A histidine on a loop, the residue that carries the phosphoryl group in this protein family, is the landmark of this site on the PTS EIIA type-2 domain of the Haemophilus influenzae multiphosphoryl transfer protein. The binder is a nanobody, numbered sequentially along its chain rather than by an antibody scheme.

Target sequence: LELSESNIHLNANAIDKQQAIEMAVSALVQAGNVENGYLQGMLARELQTSTFLGNGIAIPHGTLDTRLMVKKTGVQVFQFPQGIEWGEGNIAYVVIGIAARSDEHLSLLRQLTHVLSDEDTAAKLAKITDVAEFCAILMGE

Starting nanobody: QLQLVESGGGLVQAGGSMRLSCAASRNIINVLMGWHRQAPGKQRELVAKILDDEPNYADSVKGRFTISRDNTKNTVYLQMNSLKVEDTAVYYCAALDLWEIQMYWGQGTQVTVSS

Backbone model:
């Protein structure tokens, strides 16, 4: 996973899940990760089942067929201190929009899951105000 | 599709031990397996997760519970020692398939710890 401070958006605000997903896709497009059509894939995927991972974290991503729209594997991370309703009473404080080419998909998910499965780490990410510290934690310092 | 079937729950005295099992309907190589629990009137909470050989635990169970897996049987276990009354809950097996990025749940098994 290659991650820079420009991929991390602390203290963000969104009115609901759909706006949070739109923000994540917009950032993925701007960074060159995906084609514009990826938004419809991410929204469609979220309708199938929730992408809430647990520990206040959601990992929205596209459907399997929209992986063809991925130009460069990457993530765009949004911290929503006020929390975003992610369905079934779950509240997301960190939303990680994921774009992965099929050959990099498992490696990316294994790395993210390793870092984000720790409850204390996830709670810390929800409150951090220093983007460099946030980035270091996600990269598995 | 991935089906998960829990077993091993029941009644146990405080201080006792119990082992839960979760049988998966296919291989679990690229699957993050976990146990969650829900006490009456409370939200479901994570207890333990395992990916490959790397377990993670909620603070409330560290040192008392052990998660493990047997890939040849497509089965995940939760060994619960030094049980407390507050461990009483329905325990759910959970799976996150990393290829599909899809969450699957079992039907749950009741664990009751009596004083």
């Amino acid at each position: 996973l290659e991650l820079s401070e420009s991929n991390i958006h602390l203290n963000a605000n969104a009115i609901d899940k759909q706006q949070a997903i739109e923000m994540a896709v917009s950032a993925l497009v701007q960074a060159g990760n995906v084609e514009n059509g990826y938004l419809q894939g991410m929204l469609a995927r979220e309708l199938q089942t929730s992408t809430f991972l647990g520990n206040g974290i959601a990992i929205p991503h596209g459907t399997l067929d929209t992986r063809l729209m991925v130009k460069k594997t990457g993530v765009q991370v949004f911290q929503f201190p006020q929390g975003i309703e992610w369905g079934e009473g779950n509240i997301a404080y960190v939303v990680i929009g994921i774009a992965a080419r099929s050959d990099e998909h498992l490696s990316l998910l294994r790395q993210l899951t390793h870092v984000l499965s720790d409850e204390d780490t996830a709670a810390k990410l929800a409150k951090i105000t220093d983007v460099a510290e946030f980035c270091a934690i996600l990269m598995g310092e | 599709q991935l089906q998960l079937v829990e077993s091993g729950g029941g009644l146990v005295q405080a201080g006792g031990s119990m082992r839960l099992s979760c049988a998966a309907s296919r291989n679990i190589i690229n699957v993050l397996m976990g146990w969650h629990r829900q006490a009456p009137g409370k939200q479901r909470e994570l207890v333990a997760k395992i990916l490959d050989d790397e377990p993670n635990y909620a603070d409330s169970v560290k040192g008392r519970f052990t998660i493990s897996r047997d890939n040849t049987k497509n089965t995940v276990y939760l060994q619960m020692n030094s049980l407390k009354v507050e461990d009483t809950a329905v325990y759910y097996c959970a799976a996150l398939d990393l290829w599909e990025i899809q969450m699957y749940w079992g039907q749950g098994t009741q664990v009751t710890v009596s004083s």

Every structure and outcome here is computed, so each is a plausible prediction that no measurement has checked. Each trial modifies the parent, the best design so far. Replacements are always in the binder, and the residues they contact are the target's.

## Trial 1: Three aspartates

E54D and N56D in CDR2 join E100D in CDR3, on a starting design that cannot be placed reliably on the target. Together they leave predicted affinity about unchanged. The placement stays uncertain, and the parent is kept.

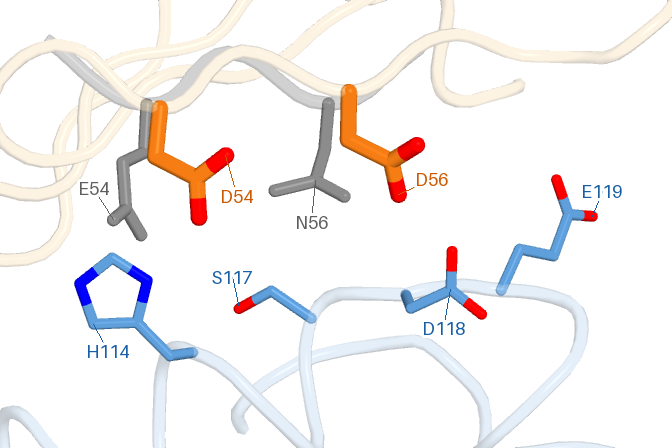
N56D and E54D near target His114, Ser117 and Asp118, with old side chains gray, new ones orange and target residues blue. Each close-up shows one of several predicted models, with close polar atoms joined by dashes; the text follows the consensus of the predictions, so the two can differ.

## Trial 2: Positions 99 and 103

W99E and M103F alter CDR3, whose contacts are still unknown. With them, engagement will likely be impaired. No dependable complex emerges to explain why, and both are dropped.

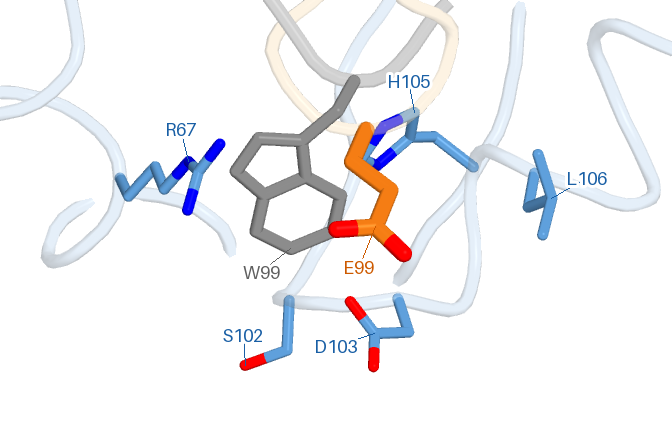
W99E near target Arg67, Asp103 and His105.

## Trial 3: Positions 56, 101 and 102

N56H, I101L and Q102V go into the same unplaced parent. In the modelled complex, this variant binds more favorably, and it becomes the parent.

The binder now has a defined position. His56 rests against Ser117 and Asp118, while Leu101 lies against His61, His105 and Leu109 and makes a backbone hydrogen bond to Arg45. Val102 finds no lasting partner. Anchoring two loops at once may be what helps.

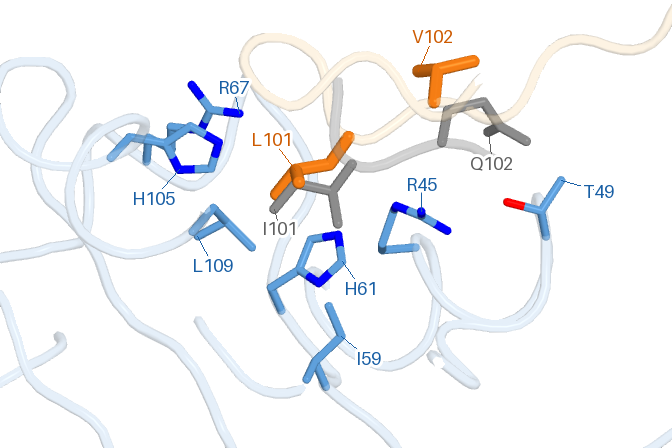
I101L and Q102V near target Arg45, His61, His105 and Leu109.

## Trial 4: Positions 99 and 101

W99E removes a tryptophan lying against Ser102 and His105, with backbone hydrogen bonds to Arg67 and His105. L101I restores isoleucine beside His61, His105 and Leu109. The pair raises predicted affinity and is carried forward.

Glu99 keeps only the backbone bond to His105, and Ile101 meets His61 and Leu109. These sparser contacts do not explain the gain.

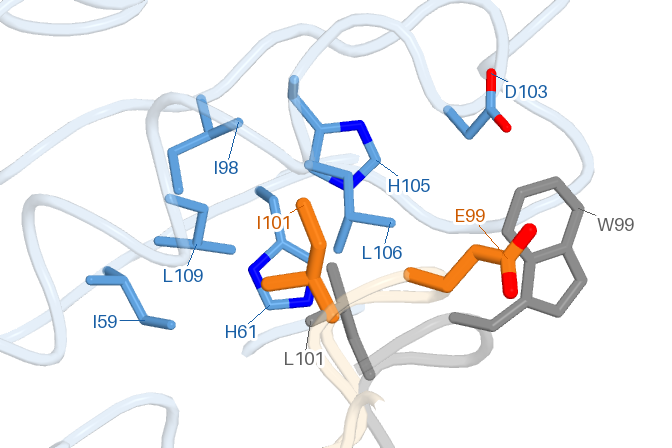
L101I and W99E near target His61, His105 and Leu109.

## Trial 5: Two aromatic rings

L51Y replaces a CDR2 leucine seated on Thr113 and His114, and L96F a CDR3 leucine grazing Leu53. If the binder takes on both, engagement will likely be severely impaired, so the parent stays. The complex becomes uncertain, perhaps because one or both rings lack room.

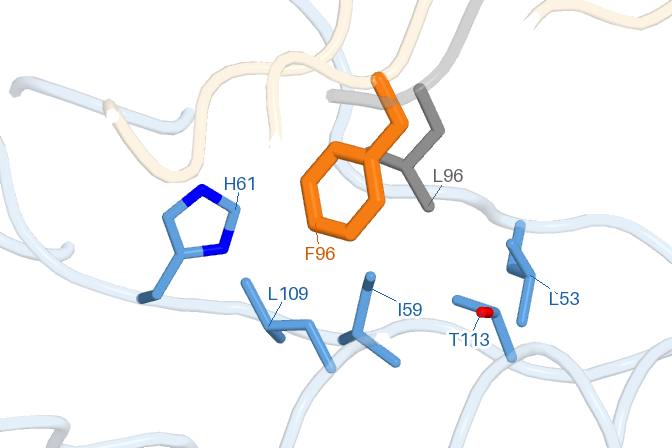
L96F near target Leu53, Ile59 and Leu109.

## Trial 6: Positions 54, 56 and 99

E54D shortens a side chain hydrogen-bonded to His114, H56N removes the ring against Ser117 and Asp118, and E99W changes a residue with a backbone bond to His105. In simulations, the variant binds far less favorably than the parent and is set aside. It has no reliable placement from which to read a cause.

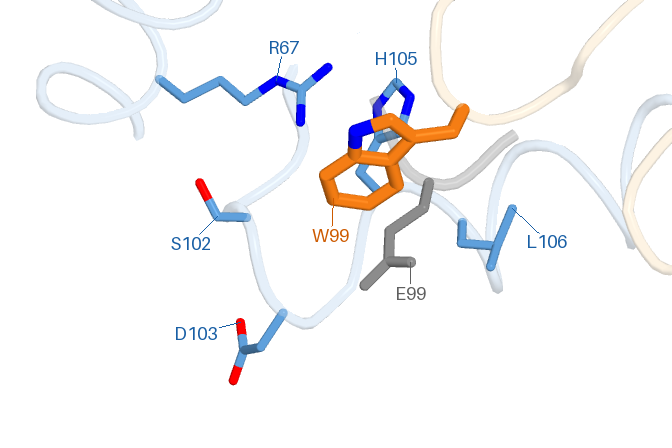
E99W near target Arg67, Ser102 and His105.

## Trial 7: Two shorter acids

E54D and E100D shorten glutamates that respectively hydrogen-bond to His114 and brush Leu64. The effect is higher predicted affinity, and both are kept.

Asp54 retains the hydrogen bond and also nestles against His114, whereas Asp100 only grazes Arg67. A closer fit at His114 is a plausible reason, though neither replacement is tested alone.

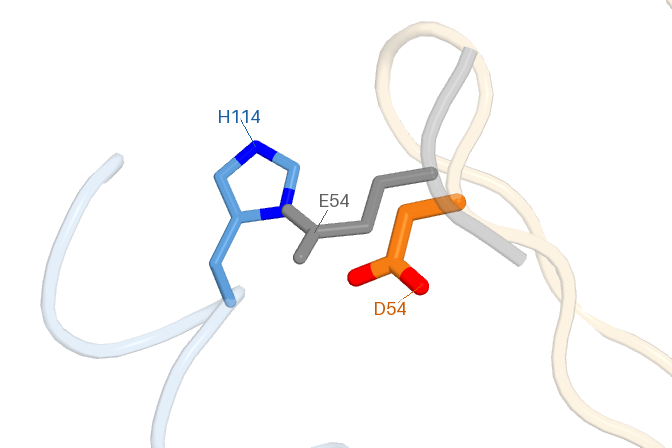
E54D beside target His114.

## Trial 8: Positions 56, 102 and 103

H56N replaces a histidine that contacts Ser117 and Asp118 and hydrogen-bonds to the Ser117 backbone. V102R and M103F change residues without steady partners. Engagement will likely be preserved, and the parent stays.

Asn56 keeps the Ser117 interactions, Arg102 skims Leu64, and Phe103 skims Ser50 and Phe52. CDR2 loses some packing, but binder Asp59 is no longer near the like charge of target Glu119, so small effects may cancel.

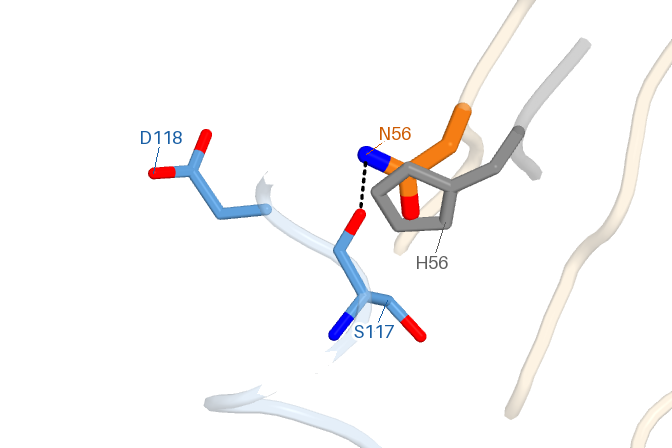
H56N beside target Ser117 and Asp118.

## Trial 9: Positions 99, 100 and 103

E99L changes a residue touching Leu106 and backbone-bonded to His105, D100E lengthens the acid grazing Arg67, and M103N replaces an unengaged methionine. The variant is modelled to bind more favorably and becomes the parent.

Leu99 keeps the backbone bond and leans on Asp103, Glu100 forms a salt bridge with Arg67, and Asn103 brushes Arg45, Thr49 and Ser50. Glutamate's reach may help, although it made no such bridge in an earlier parent.

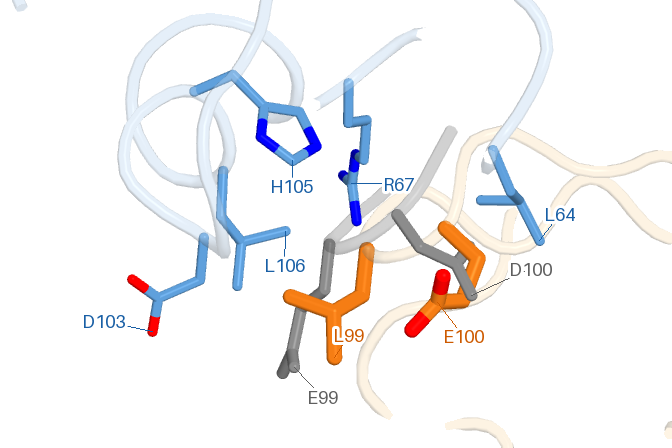
E99L and D100E near target Arg67, Asp103 and His105.

## Trial 10: Positions 56, 99 and 103

H56N, L99W and N103F replace the histidine on Ser117 and Asp118, the leucine on Asp103, and the asparagine near Arg45. They sharply lower predicted affinity and are discarded.

Asn56 hydrogen-bonds to Asp118, Trp99 lies against His105 and Leu106, and Phe103 meets Leu53. Binder Ile101, however, loses its backbone bond to His61, suggesting that the larger rings disturb how CDR3 sits.

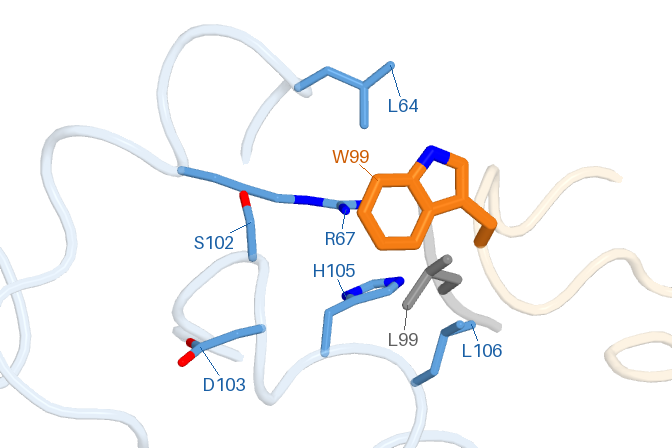
L99W near target Arg67, His105 and Leu106.

## Trial 11: Moving the charges

D54L and E100I remove the acids bonded to His114 and Arg67, while N103D adds one where asparagine brushes Arg45. With these, engagement will likely be much weaker, so the parent stands.

The binder shifts, and Asp103 gains a salt bridge to Arg45 and a hydrogen bond to His61. Leu54 and Ile100 still touch the old partners but cannot supply the polar bonds, a loss that may outweigh the gains.

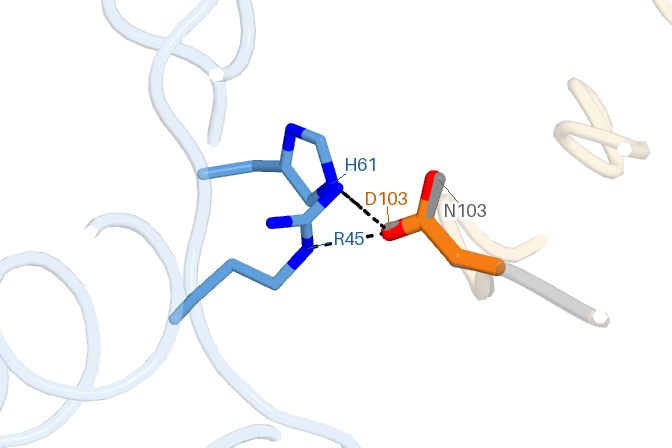
N103D near target Arg45 and His61, with the old binder overlaid on the new pose.

## Trial 12: One change in each CDR

L32V trims the CDR1 residue on Thr113, H56D replaces the ring on Ser117 and Asp118, and N103L alters a light contact near Thr49. The computed complex is far less favorable, and none is kept.

Val32 still meets Thr113, Asp56 hydrogen-bonds to Ser117, and Leu103 stays peripheral. Binder Ile29, Leu51 and Asp52 lose interactions with Arg110, Thr113 and His114 respectively, which suggests a loosened hold on that helix.

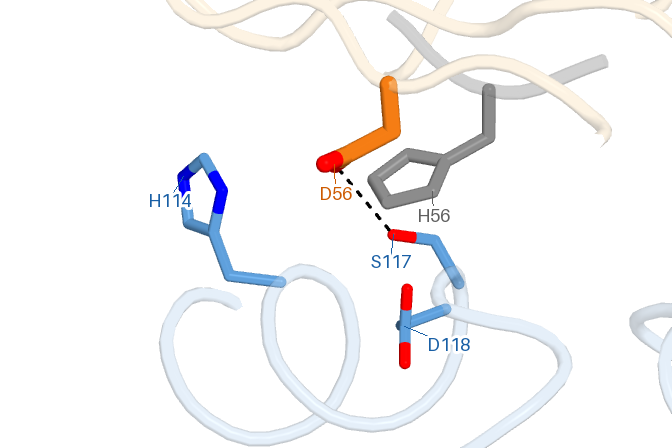
H56D near target His114, Ser117 and Asp118.

## Trial 13: Positions 54 and 56

D54E lengthens the acid on His114, and H56N replaces the histidine on Ser117 and Asp118. Predicted affinity falls steeply, and the parent is retained. The binder can no longer be placed with confidence. Each residue is tolerated in an earlier design, so the combination may be the problem.

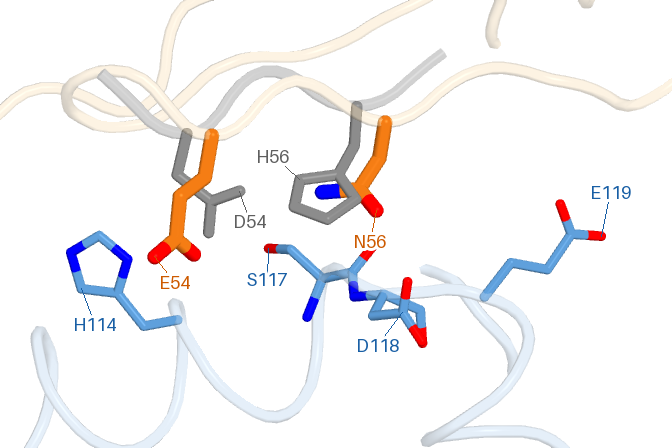
H56N and D54E near target His114, Ser117 and Asp118.

## Trial 14: Positions 30, 32 and 51

N30E changes a CDR1 residue touching Leu106 and hydrogen-bonded to Arg110. L32F enlarges the leucine on Thr113, and L51S shrinks the one spanning Arg110, Thr113 and His114. Engagement will likely be greatly impaired, and all are dropped. No clear binding position remains, possibly because the fit along the helix is disrupted.

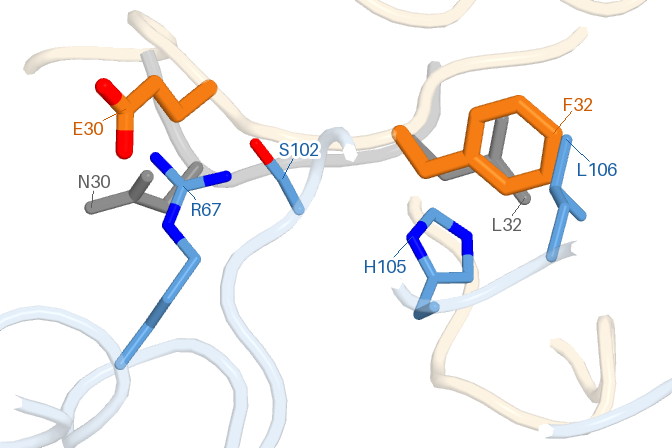
N30E and L32F with target Arg67, His105 and Leu106, the old binder overlaid on the new pose.

## Trial 15: Positions 98, 101 and 102

L98M replaces a leucine against Leu109 and Arg110, backbone-bonded to His105. I101L reshapes the residue among His61, Ile98, His105 and Leu109, and V102W enlarges one grazing Arg45. In simulations, the variant binds far less favorably, so the parent stays. Its placement is unresolved, hinting that hydrophobicity alone is not enough here.

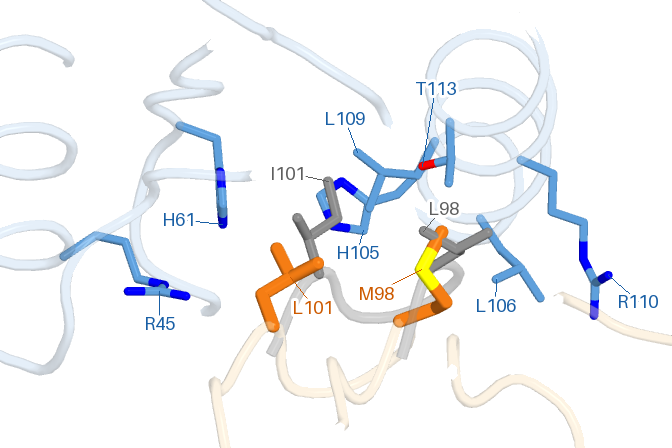
I101L and L98M near target His61, His105, Leu109 and Arg110.

## Trial 16: Positions 30 and 101

N30E puts a charge on the residue hydrogen-bonded to Arg110, and I101M removes the branched side chain beside His61 and Leu109. They greatly reduce predicted affinity and are not adopted.

Glu30 forms a salt bridge with Arg110, and Met101 packs similarly, but its backbone bond moves from His61 to Arg45. Binder Leu51 leaves Thr113 and His114, so the new bridge may come at the expense of the wider fit.

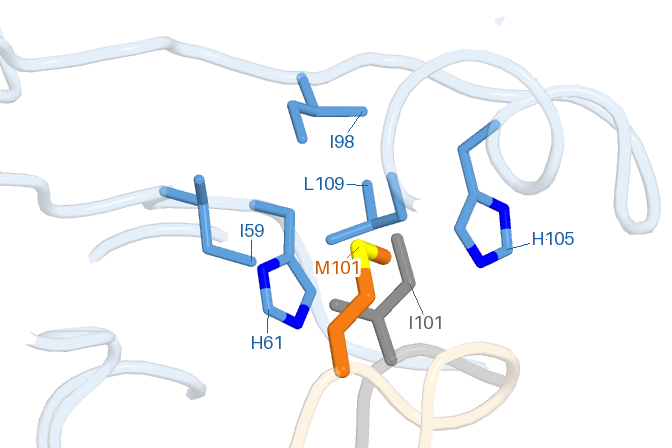
I101M near target Ile59, His61, His105 and Leu109.

## Trial 17: Tryptophan and methionine

L99W enlarges the leucine on Asp103, and N103M replaces the asparagine skimming Arg45, Thr49 and Ser50. Engagement will likely suffer badly, and the parent is kept.

Trp99 contacts Asp103 and Leu106, while Met103 stays marginal. Binder positions 98 and 99 both lose their backbone bonds to His105, perhaps because the bulky ring displaces the loop.

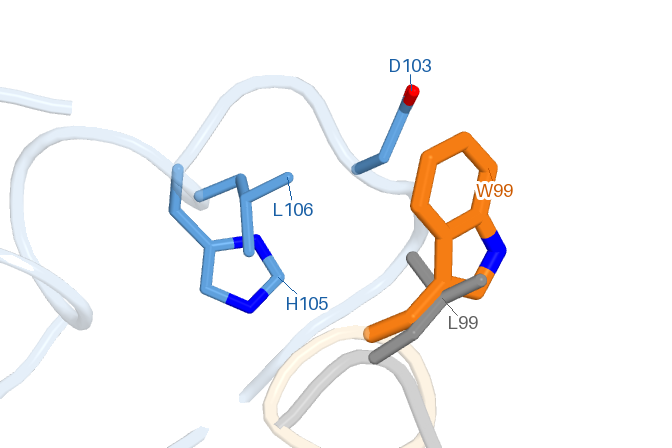
L99W near target Asp103, His105 and Leu106.

## Trial 18: Positions 56 and 99

H56D replaces the histidine on Ser117 and Asp118, and L99W the leucine on Asp103. The variant is computed to bind far less favorably and is set aside. Without a trustworthy complex, repulsion from target Asp118 and crowding in CDR3 remain guesses.

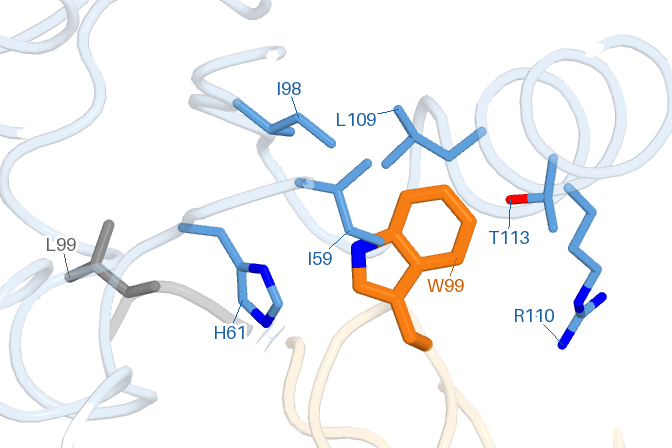
L99W with target Ile59, His61 and Leu109, the old binder overlaid on the new pose.

## Trial 19: Positions 30 and 51

N30Y puts a ring where asparagine meets Leu106 and Arg110, and L51G removes the side chain across Arg110, Thr113 and His114. Predicted affinity drops sharply, and the parent stands. The placement dissolves, as in every trial replacing binder Leu51, which suggests that its packing matters.

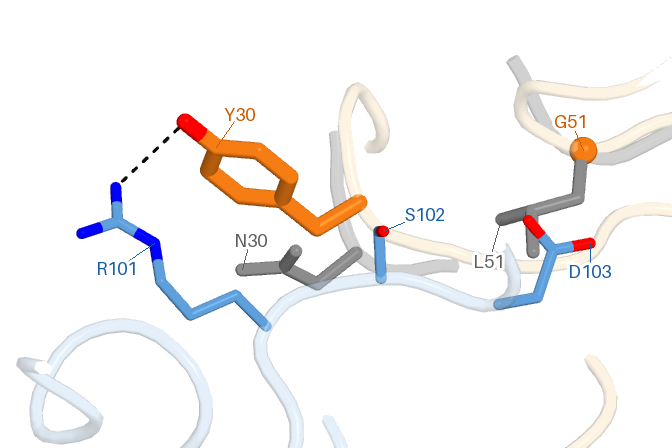
N30Y and L51G with target Arg101, Ser102 and Asp103, the old binder overlaid on the new pose.

## What the target wants

The best design comes from trial 9 and differs from the start by E54D, N56H, W99L, Q102V and M103N. It is predicted to bind far better, with a confidently modelled interface.

Final nanobody: QLQLVESGGGLVQAGGSMRLSCAASRNIINVLMGWHRQAPGKQRELVAKILDDDPHYADSVKGRFTISRDNTKNTVYLQMNSLKVEDTAVYYCAALDLLEIVNYWGQGTQVTVSS

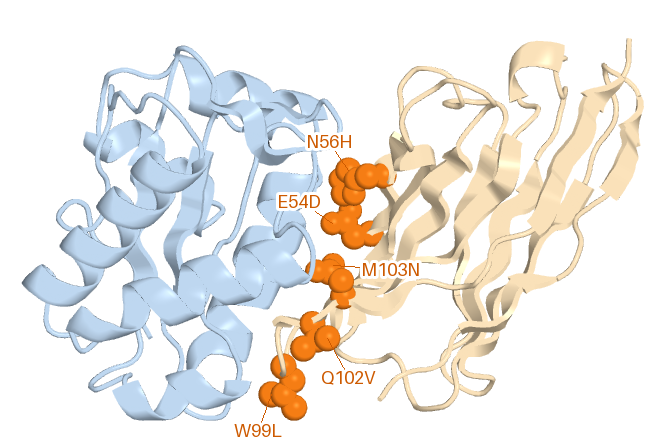
The final complex, with the target pale blue, the binder pale orange and side chains that differ from the start as orange spheres.

The predictions favor a two-part grip, although replacements always come in groups, so individual roles are inferred. Along the target helix bearing Arg110, Thr113 and His114, binder Leu32 and Leu51 provide aliphatic packing, while Asn30, Asp52 and Asp54 provide short polar side chains that bond to Arg110 or His114. Binder His56 extends this surface to Ser117 and Asp118.

In CDR3, the predictions favor branched aliphatic residues at 98, 99 and 101, with backbone bonds to target His105 and His61, and a glutamate at 100 to reach Arg67. Binder positions 102 and 103 are peripheral.

They disfavor replacing binder Leu51, returning tryptophan to 99, placing aspartate at 56, pairing Glu54 with Asn56, and gaining a salt bridge at the cost of existing packing and hydrogen bonds.